A minibinder against a RidA family protein from Micrococcales

The surface that the binder covered was made of one face of a helix, the exposed edge of a neighbouring β-strand, and the loops around them. It belonged to a RidA family protein from Micrococcales, and the binder was a 74-residue miniprotein. Nothing was tested at the bench: all structures and effects on binding were computed.

Target sequence: MTTLERRFAEVPGHWQVPGHFKINHSHGIRVGDMIYVGGQEDLDADGNVNNPGDIVAQCKNVMESLKRVIENLGGTMGDVVQFNTFYAGELSYEEWQRTYDIRFSYFPAPGPTATGILIGEELNLPGIRVEVNAVAIVGSAATRIEAFDGGAQAVLDGTDAGEAPGV

Starting binder: MDKRLREILDFLKKALPEVKDAEVLEAEKYITKKGYSVYVLVLKAPNGYKYIFILVMNEKGIVKHDITIVAPLN

Co-folded model of the target and the binder:
Amino acid sequence: MTTLERRFAEVPGHWQVPGHFKINHSHGIRVGDMIYVGGQEDLDADGNVNNPGDIVAQCKNVMESLKRVIENLGGTMGDVVQFNTFYAGELSYEEWQRTYDIRFSYFPAPGPTATGILIGEELNLPGIRVEVNAVAIVGSAATRIEAFDGGAQAVLDGTDAGEAPGV
Amino acid sequence: MDKRLREILDFLKKALPEVKDAEVLEAEKYITKKGYSVYVLVLKAPNGYKYIFILVMNEKGIVKHDITIVAPLN
Repeated sequence: MTTLERRFAEVPGHWQVPGHFKINHSHGIRVGDMIYVGGQEDLDADGNVNNPGDIVAQCKNVMESLKRVIENLGGTMGDVVQFNTFYAGELSYEEWQRTYDIRFSYFPAPGPTATGILIGEELNLPGIRVEVNAVAIVGSAATRIEAFDGGAQAVLDGTDAGEAPGV
Repeated sequence: MDKRLREILDFLKKALPEVKDAEVLEAEKYITKKGYSVYVLVLKAPNGYKYIFILVMNEKGIVKHDITIVAPLN
């Protein structure tokens, strides 16, 4: 068995955490068809928080950041099978609704399994309210159900990933 | 149906188009021993997929949420 190679994401302008000890980590790693994306936060290229305290603006930026990492590694947002969200500071029902709309606008149906959790008052930097990570499997976006009576077989033969039946 | 549970259901049907016409298989609220409100919705989409939503709240807001998607039984 040959050793699988790791392909590291190289997204221009993506932040590195300044002043942290020498951890030179990638925002994403691809091994075979699997893509693992590290925690995405609303940081500029120099590691400064773009929108301190503004969870809605942060959520838009972290979802775009996630998308860029996945696409850099040859996947699509439809390939995301697991999606996790971490919140800092009290999360109101209205903030949850607005961030839900933003996050799930990025996923074609049926979407990933997902969890979100309030971790406490602060994440790793003051002003960060939301962080996301994900696992994607390239080519997994197409999910089809064989019909019990055989009618769906023609659909399976002609349908690409991301066009799930019943959407 | 509990008022908050109805609000969550209505929101999810708007925010996730695949469940707009879903059959509501379960819609429950319960209170944990520590006082958290837990909302559970099980929605069956027209394509047979089940969406299991769990939302956990305290008096200050959301503390956890989960979405599990279950493929149809063979």

At the start, the binder's first helix lay against target Y93, W96 and Y100, while its fourth strand paired with the target backbone at A114 and G116. Each mutant was compared with the parent sequence, meaning the best design up to that point. Mutations always refer to the binder.

The mutant R4Q, L12R, F53E, L73I was predicted to bind far worse than the parent sequence. It had no reliable docked position. R4 had rested on target Y93, L12 on target Y100, and F53 and L73 had grazed target Y100 and F148. Putting charges at two hydrophobic positions near Y100 may have been costly.

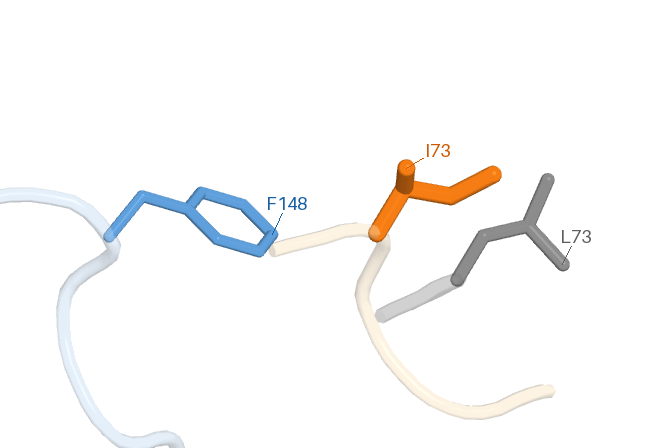
L73I near target F148, overlaid on the parent's pose, with the old side chain gray, the new one orange and the target blue. These views use one predicted model apiece and draw its polar contacts as dashes; only those that persist from model to model count as bonds in the text.

Predicted affinity after M57L, I62W, H65Y and N74F fell sharply. The complex could not be modelled with confidence. I62 had nestled against target L91, Y93 and W96, and H65 had hydrogen-bonded to target Y87, so larger rings may have crowded both sites.

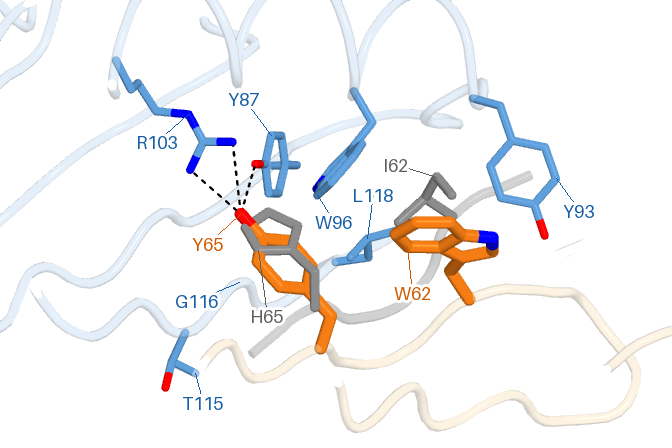
H65Y and I62W with target Y87, Y93, W96 and G116.

Following Y49R, V63I, H65Q and D66E, the binder was expected to bind more weakly. The pose moved. R49 kept target P110 but lost I145. Q65 preserved the backbone pairing and hydrogen-bonded to target W96, but gave up the histidine's bond to Y87. I63 and E66 kept their predecessors' partners.

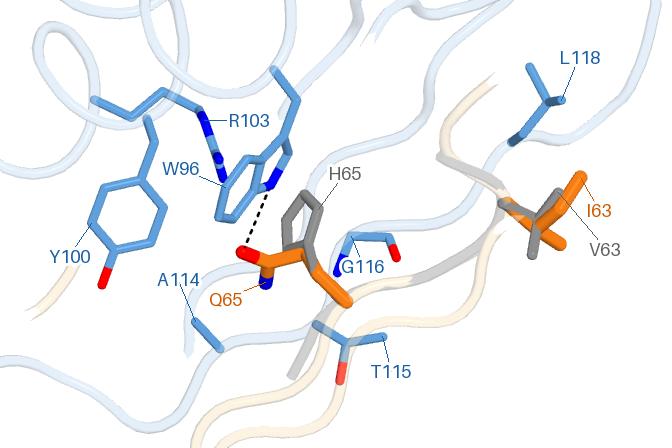
H65Q and V63I with target W96, G116 and L118.

The combination E18P, M57K, I67L, I69Q was computed to be roughly neutral. K57 left target Y93, and L67 kept target F104 but lost Y100. In the shifted pose, Q69 hydrogen-bonded to the target backbone at P110 and G111, and binder L16 and F53 reached target F104 and W96. Gains and losses perhaps cancelled, and the parent stayed.

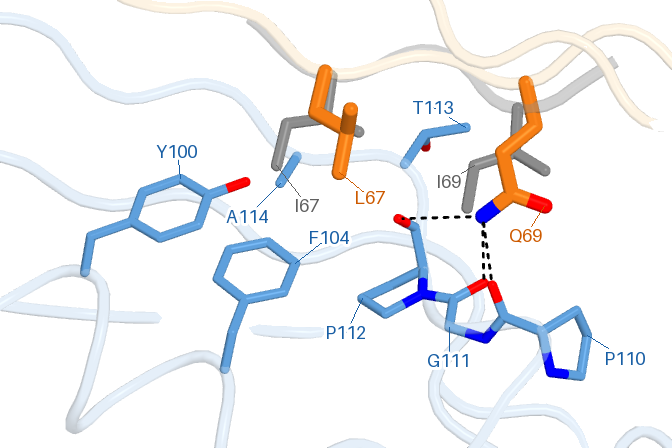
I67L and I69Q with target Y100, F104, P110 and G111.

N47Q with I67L yielded a tighter binder in the prediction. The longer Q47 settled against target I145, which asparagine had only brushed. L67 again traded away target Y100, while binder L16, P46 and F53 gained target F104, F148 and W96, respectively. Broader hydrophobic contact was a plausible cause, though neither mutation was tested alone. This became the parent sequence.

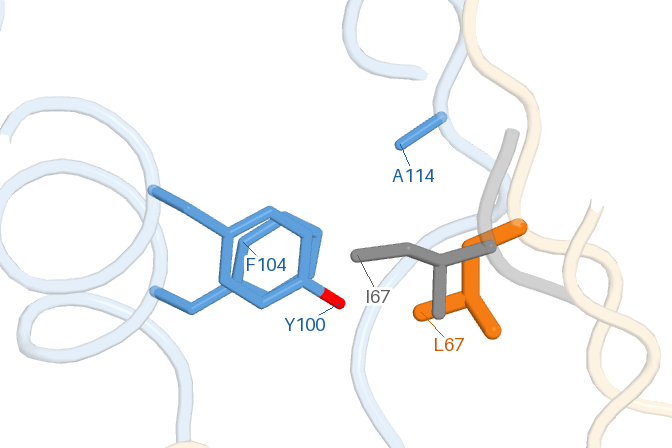
I67L with target Y100, F104 and A114.

According to the prediction, the Y49F, F53Y, I62L, L67F mutant bound worse than its parent. F49 moved from target P110 to I145 and F148, Y53 exchanged target W96 for a hydrogen bond to Y100, and L62 kept the same partners. F67 extended to target P112, but binder L16 and P46 lost their recent contacts. Local gains apparently did not repay the rearrangement.

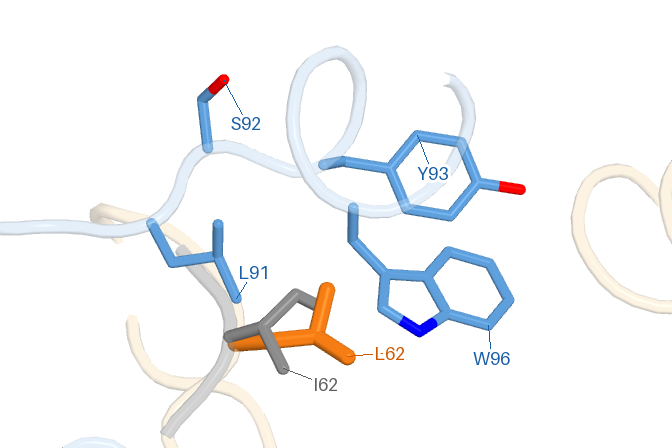
I62L with target L91, Y93 and W96.

With E7Y, F11H, Y51F and H65L, modelled affinity was greatly reduced. No dependable pose emerged. F11 had spanned target W96, Q97, Y100 and D101, a patch probably less suited to a smaller, polar histidine. Leucine at 65 also could not supply the hydrogen bond to target Y87.

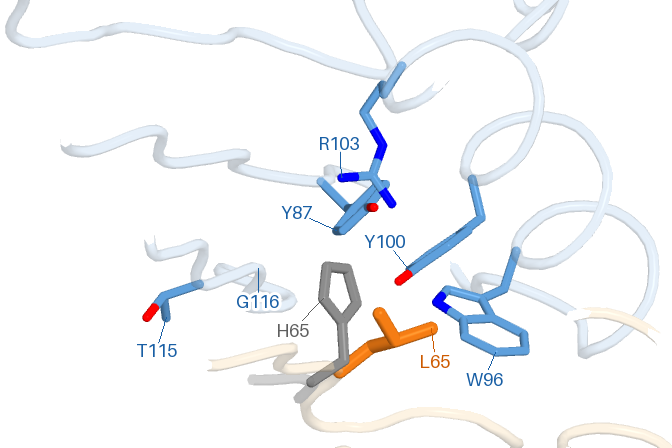
H65L overlaid on the parent's pose, with target Y87, W96 and G116.

After R4V, Q47W, F53L and H65Y, the binder was predicted to bind much more weakly. Its placement was uncertain. The replaced residues had contacted target Y93, I145, W96 and Y87, respectively. Every substitution of H65 so far had accompanied a loss, suggesting that histidine fitted this site, although other mutations were always present.

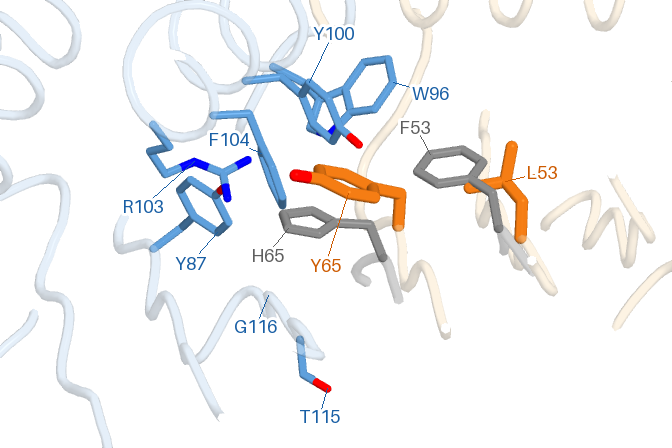
H65Y and F53L overlaid on the parent's pose, with target Y87, W96 and Y100.

The pair Y51A, V63T was modelled as a worse binder. Y51 had only skimmed the target's A109–G111 loop, and T63 retained the backbone bond to target L118. The pose nevertheless shifted, and binder I69 lost target P110 and G111, so the cost may have been indirect.

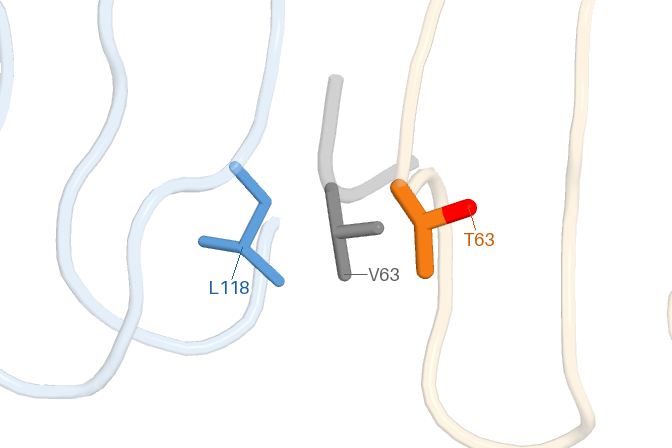
V63T with target L118.

Applied together, R4Q, K64L, D66E and V70Y gave a binder predicted to be tighter. The fourth strand appeared to slide by one residue. L64 now made the backbone bond to target L118, and E66 took over the pairing with target G116. From there the glutamate could hydrogen-bond to target W96 and form a salt bridge with R103. Y70 lay against target P110, while Q4 largely withdrew from target Y93 and binder E7 met it instead.

D66E had appeared in a weaker mutant without these contacts, so its value probably depended on the new alignment. All four mutations were carried forward.

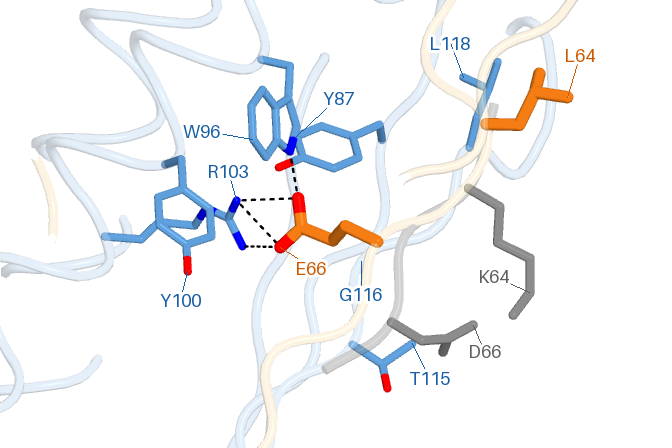
D66E and K64L with target W96, R103, G116 and L118.

The prediction placed F11L, F53Y, L55A, I62T far below the new parent. No trustworthy complex was obtained. F11, F53 and L55 had all pressed on target W96, and shrinking two of them may have left that ring poorly covered.

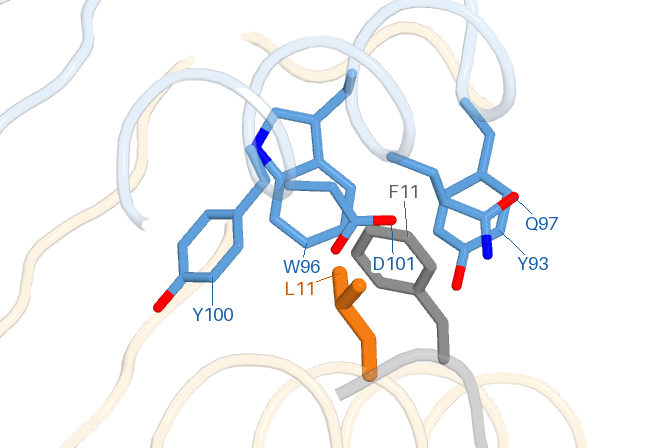
F11L with target W96, Q97 and Y100.

Expected affinity after Y51I, L55Q, I62T and L67I improved. T62 kept its contacts with target E90 and L91 and added a hydrogen bond to E90, a natural partner for a hydroxyl. Q55 retained target W96 but released Y93, while I51 and I67 made little or no contact. Elsewhere, binder Y49 regained target P110 and E66 fitted against target Y87. The preceding mutant had also contained I62T, so that mutation was no guarantee of a gain. This set became the parent sequence, restoring the original isoleucine at 67.

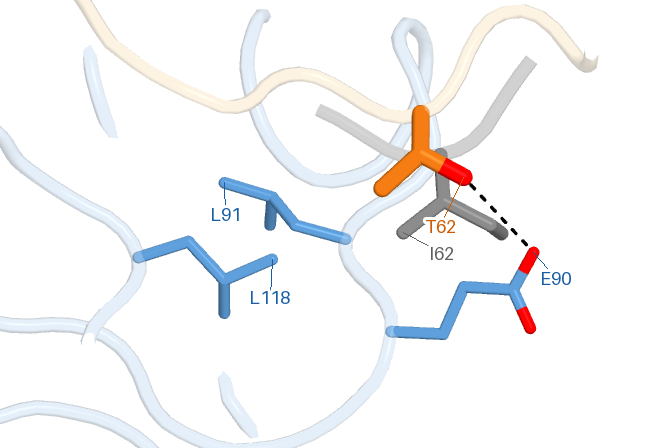
I62T with target E90, L91 and L118.

Following F11E, L12Y, F53E and N74S, computed binding was far weaker. The binder found no convincing position. F11, L12 and F53 had together covered target Y100, and two carboxylates were probably poor replacements for rings on this aromatic surface.

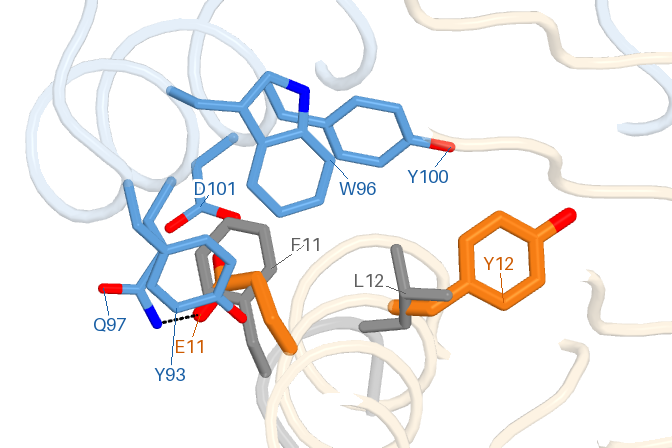
F11E and L12Y with target W96, Y100 and D101.

The mutant E18I, Q47Y, T62Y, V63D was predicted to be a much worse binder. Its docking was unresolved. Since the strand's slide, V63 had occupied the hydrophobic site formed by target L91, Y93 and W96, where aspartate would be hard to bury. T62Y also removed the threonine that had bonded to target E90.

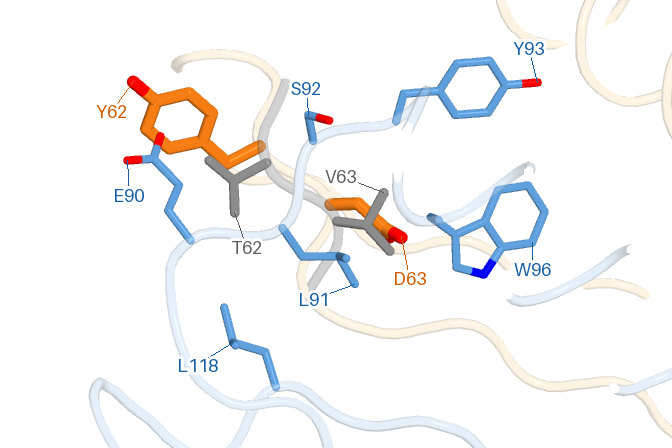
V63D and T62Y overlaid on the parent's pose, with target E90, L91, Y93 and W96.

A15F with E18K yielded a far looser binder in the model. A15 had fitted against target Y100, whereas F15 met D101 instead, and K18 still touched target A109. The phenyl ring may have been too large for alanine's place, though the charge reversal could also have contributed.

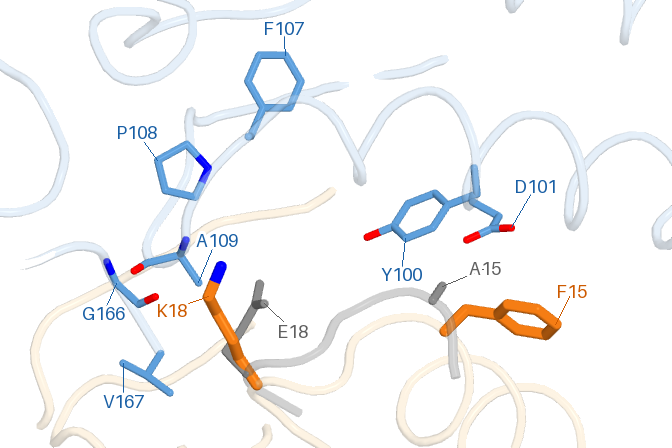
A15F and E18K with target Y100, D101 and A109.

According to the prediction, I8Q, E18N, F53L, M57F bound far worse than the parent. Q8, L53 and F57 kept their predecessors' partners, but N18 left target A109, and binder E7 lost both target Y93 and its hydrogen bond to Q97. These modest changes did not fully explain so large a drop.

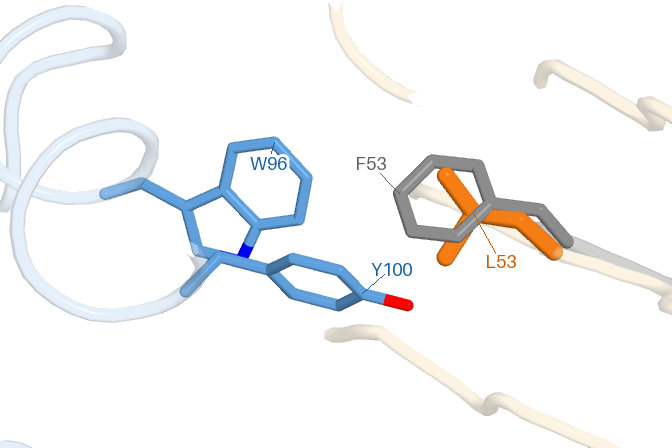
F53L with target W96 and Y100.

Modelled affinity after F53P and L73E dropped steeply. P53 lost target W96 and Y100, while position 73 had no steady contact before or after. The pose shifted, and binder E66 and T68 lost contacts with target Y87 and Y100. Proline lacks both the aromatic ring and the backbone NH that a sheet uses, making it the likelier culprit.

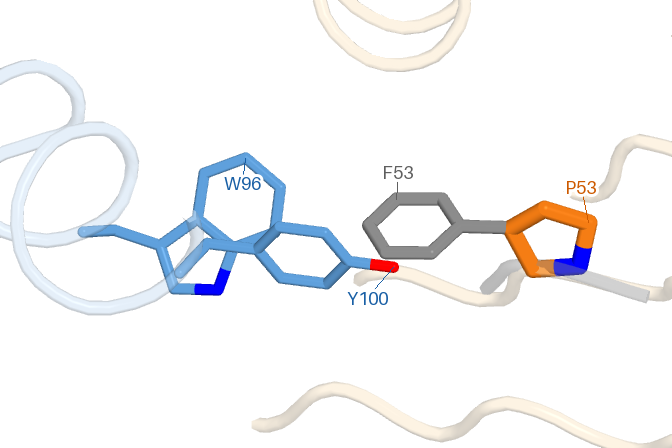
F53P with target W96 and Y100.

The best design overall was therefore the parent established by Y51I, L55Q, I62T and L67I. It carried R4Q, N47Q, Y51I, L55Q, I62T, K64L, D66E and V70Y relative to the start, had a confidently modelled interface, and was predicted to bind far better than the starting binder.

Final binder: MDKQLREILDFLKKALPEVKDAEVLEAEKYITKKGYSVYVLVLKAPQGYKIIFIQVMNEKGTVLHEITIYAPLN

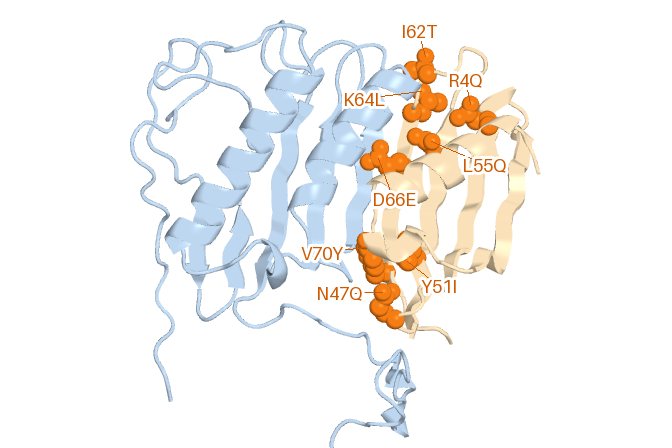
The whole final complex, with the target pale blue, the binder pale orange and side chains that differ from the start as orange spheres.

The predictions favored hydrophobic cover for target Y93, W96 and Y100, supplied by phenylalanines at binder 11 and 53, aliphatic residues at 8, 12, 16 and 63, and a small alanine at 15. They also favored backbone pairing with target A114, G116 and L118 through binder 68, 66 and 64. Polar groups suited positions with specific partners: binder E66 with target Y87, W96 and R103, binder T62 with target E90, and binder T68 with target Y100. Tyrosines at binder 49 and 70 covered target P110.

The predictions disfavored mutants with charges at binder 11, 12, 53 or 63, bulky rings at 15 or 62, proline at 53, or a replacement for H65 in the original strand alignment. Because mutations always came in groups, each of these preferences remained an inference.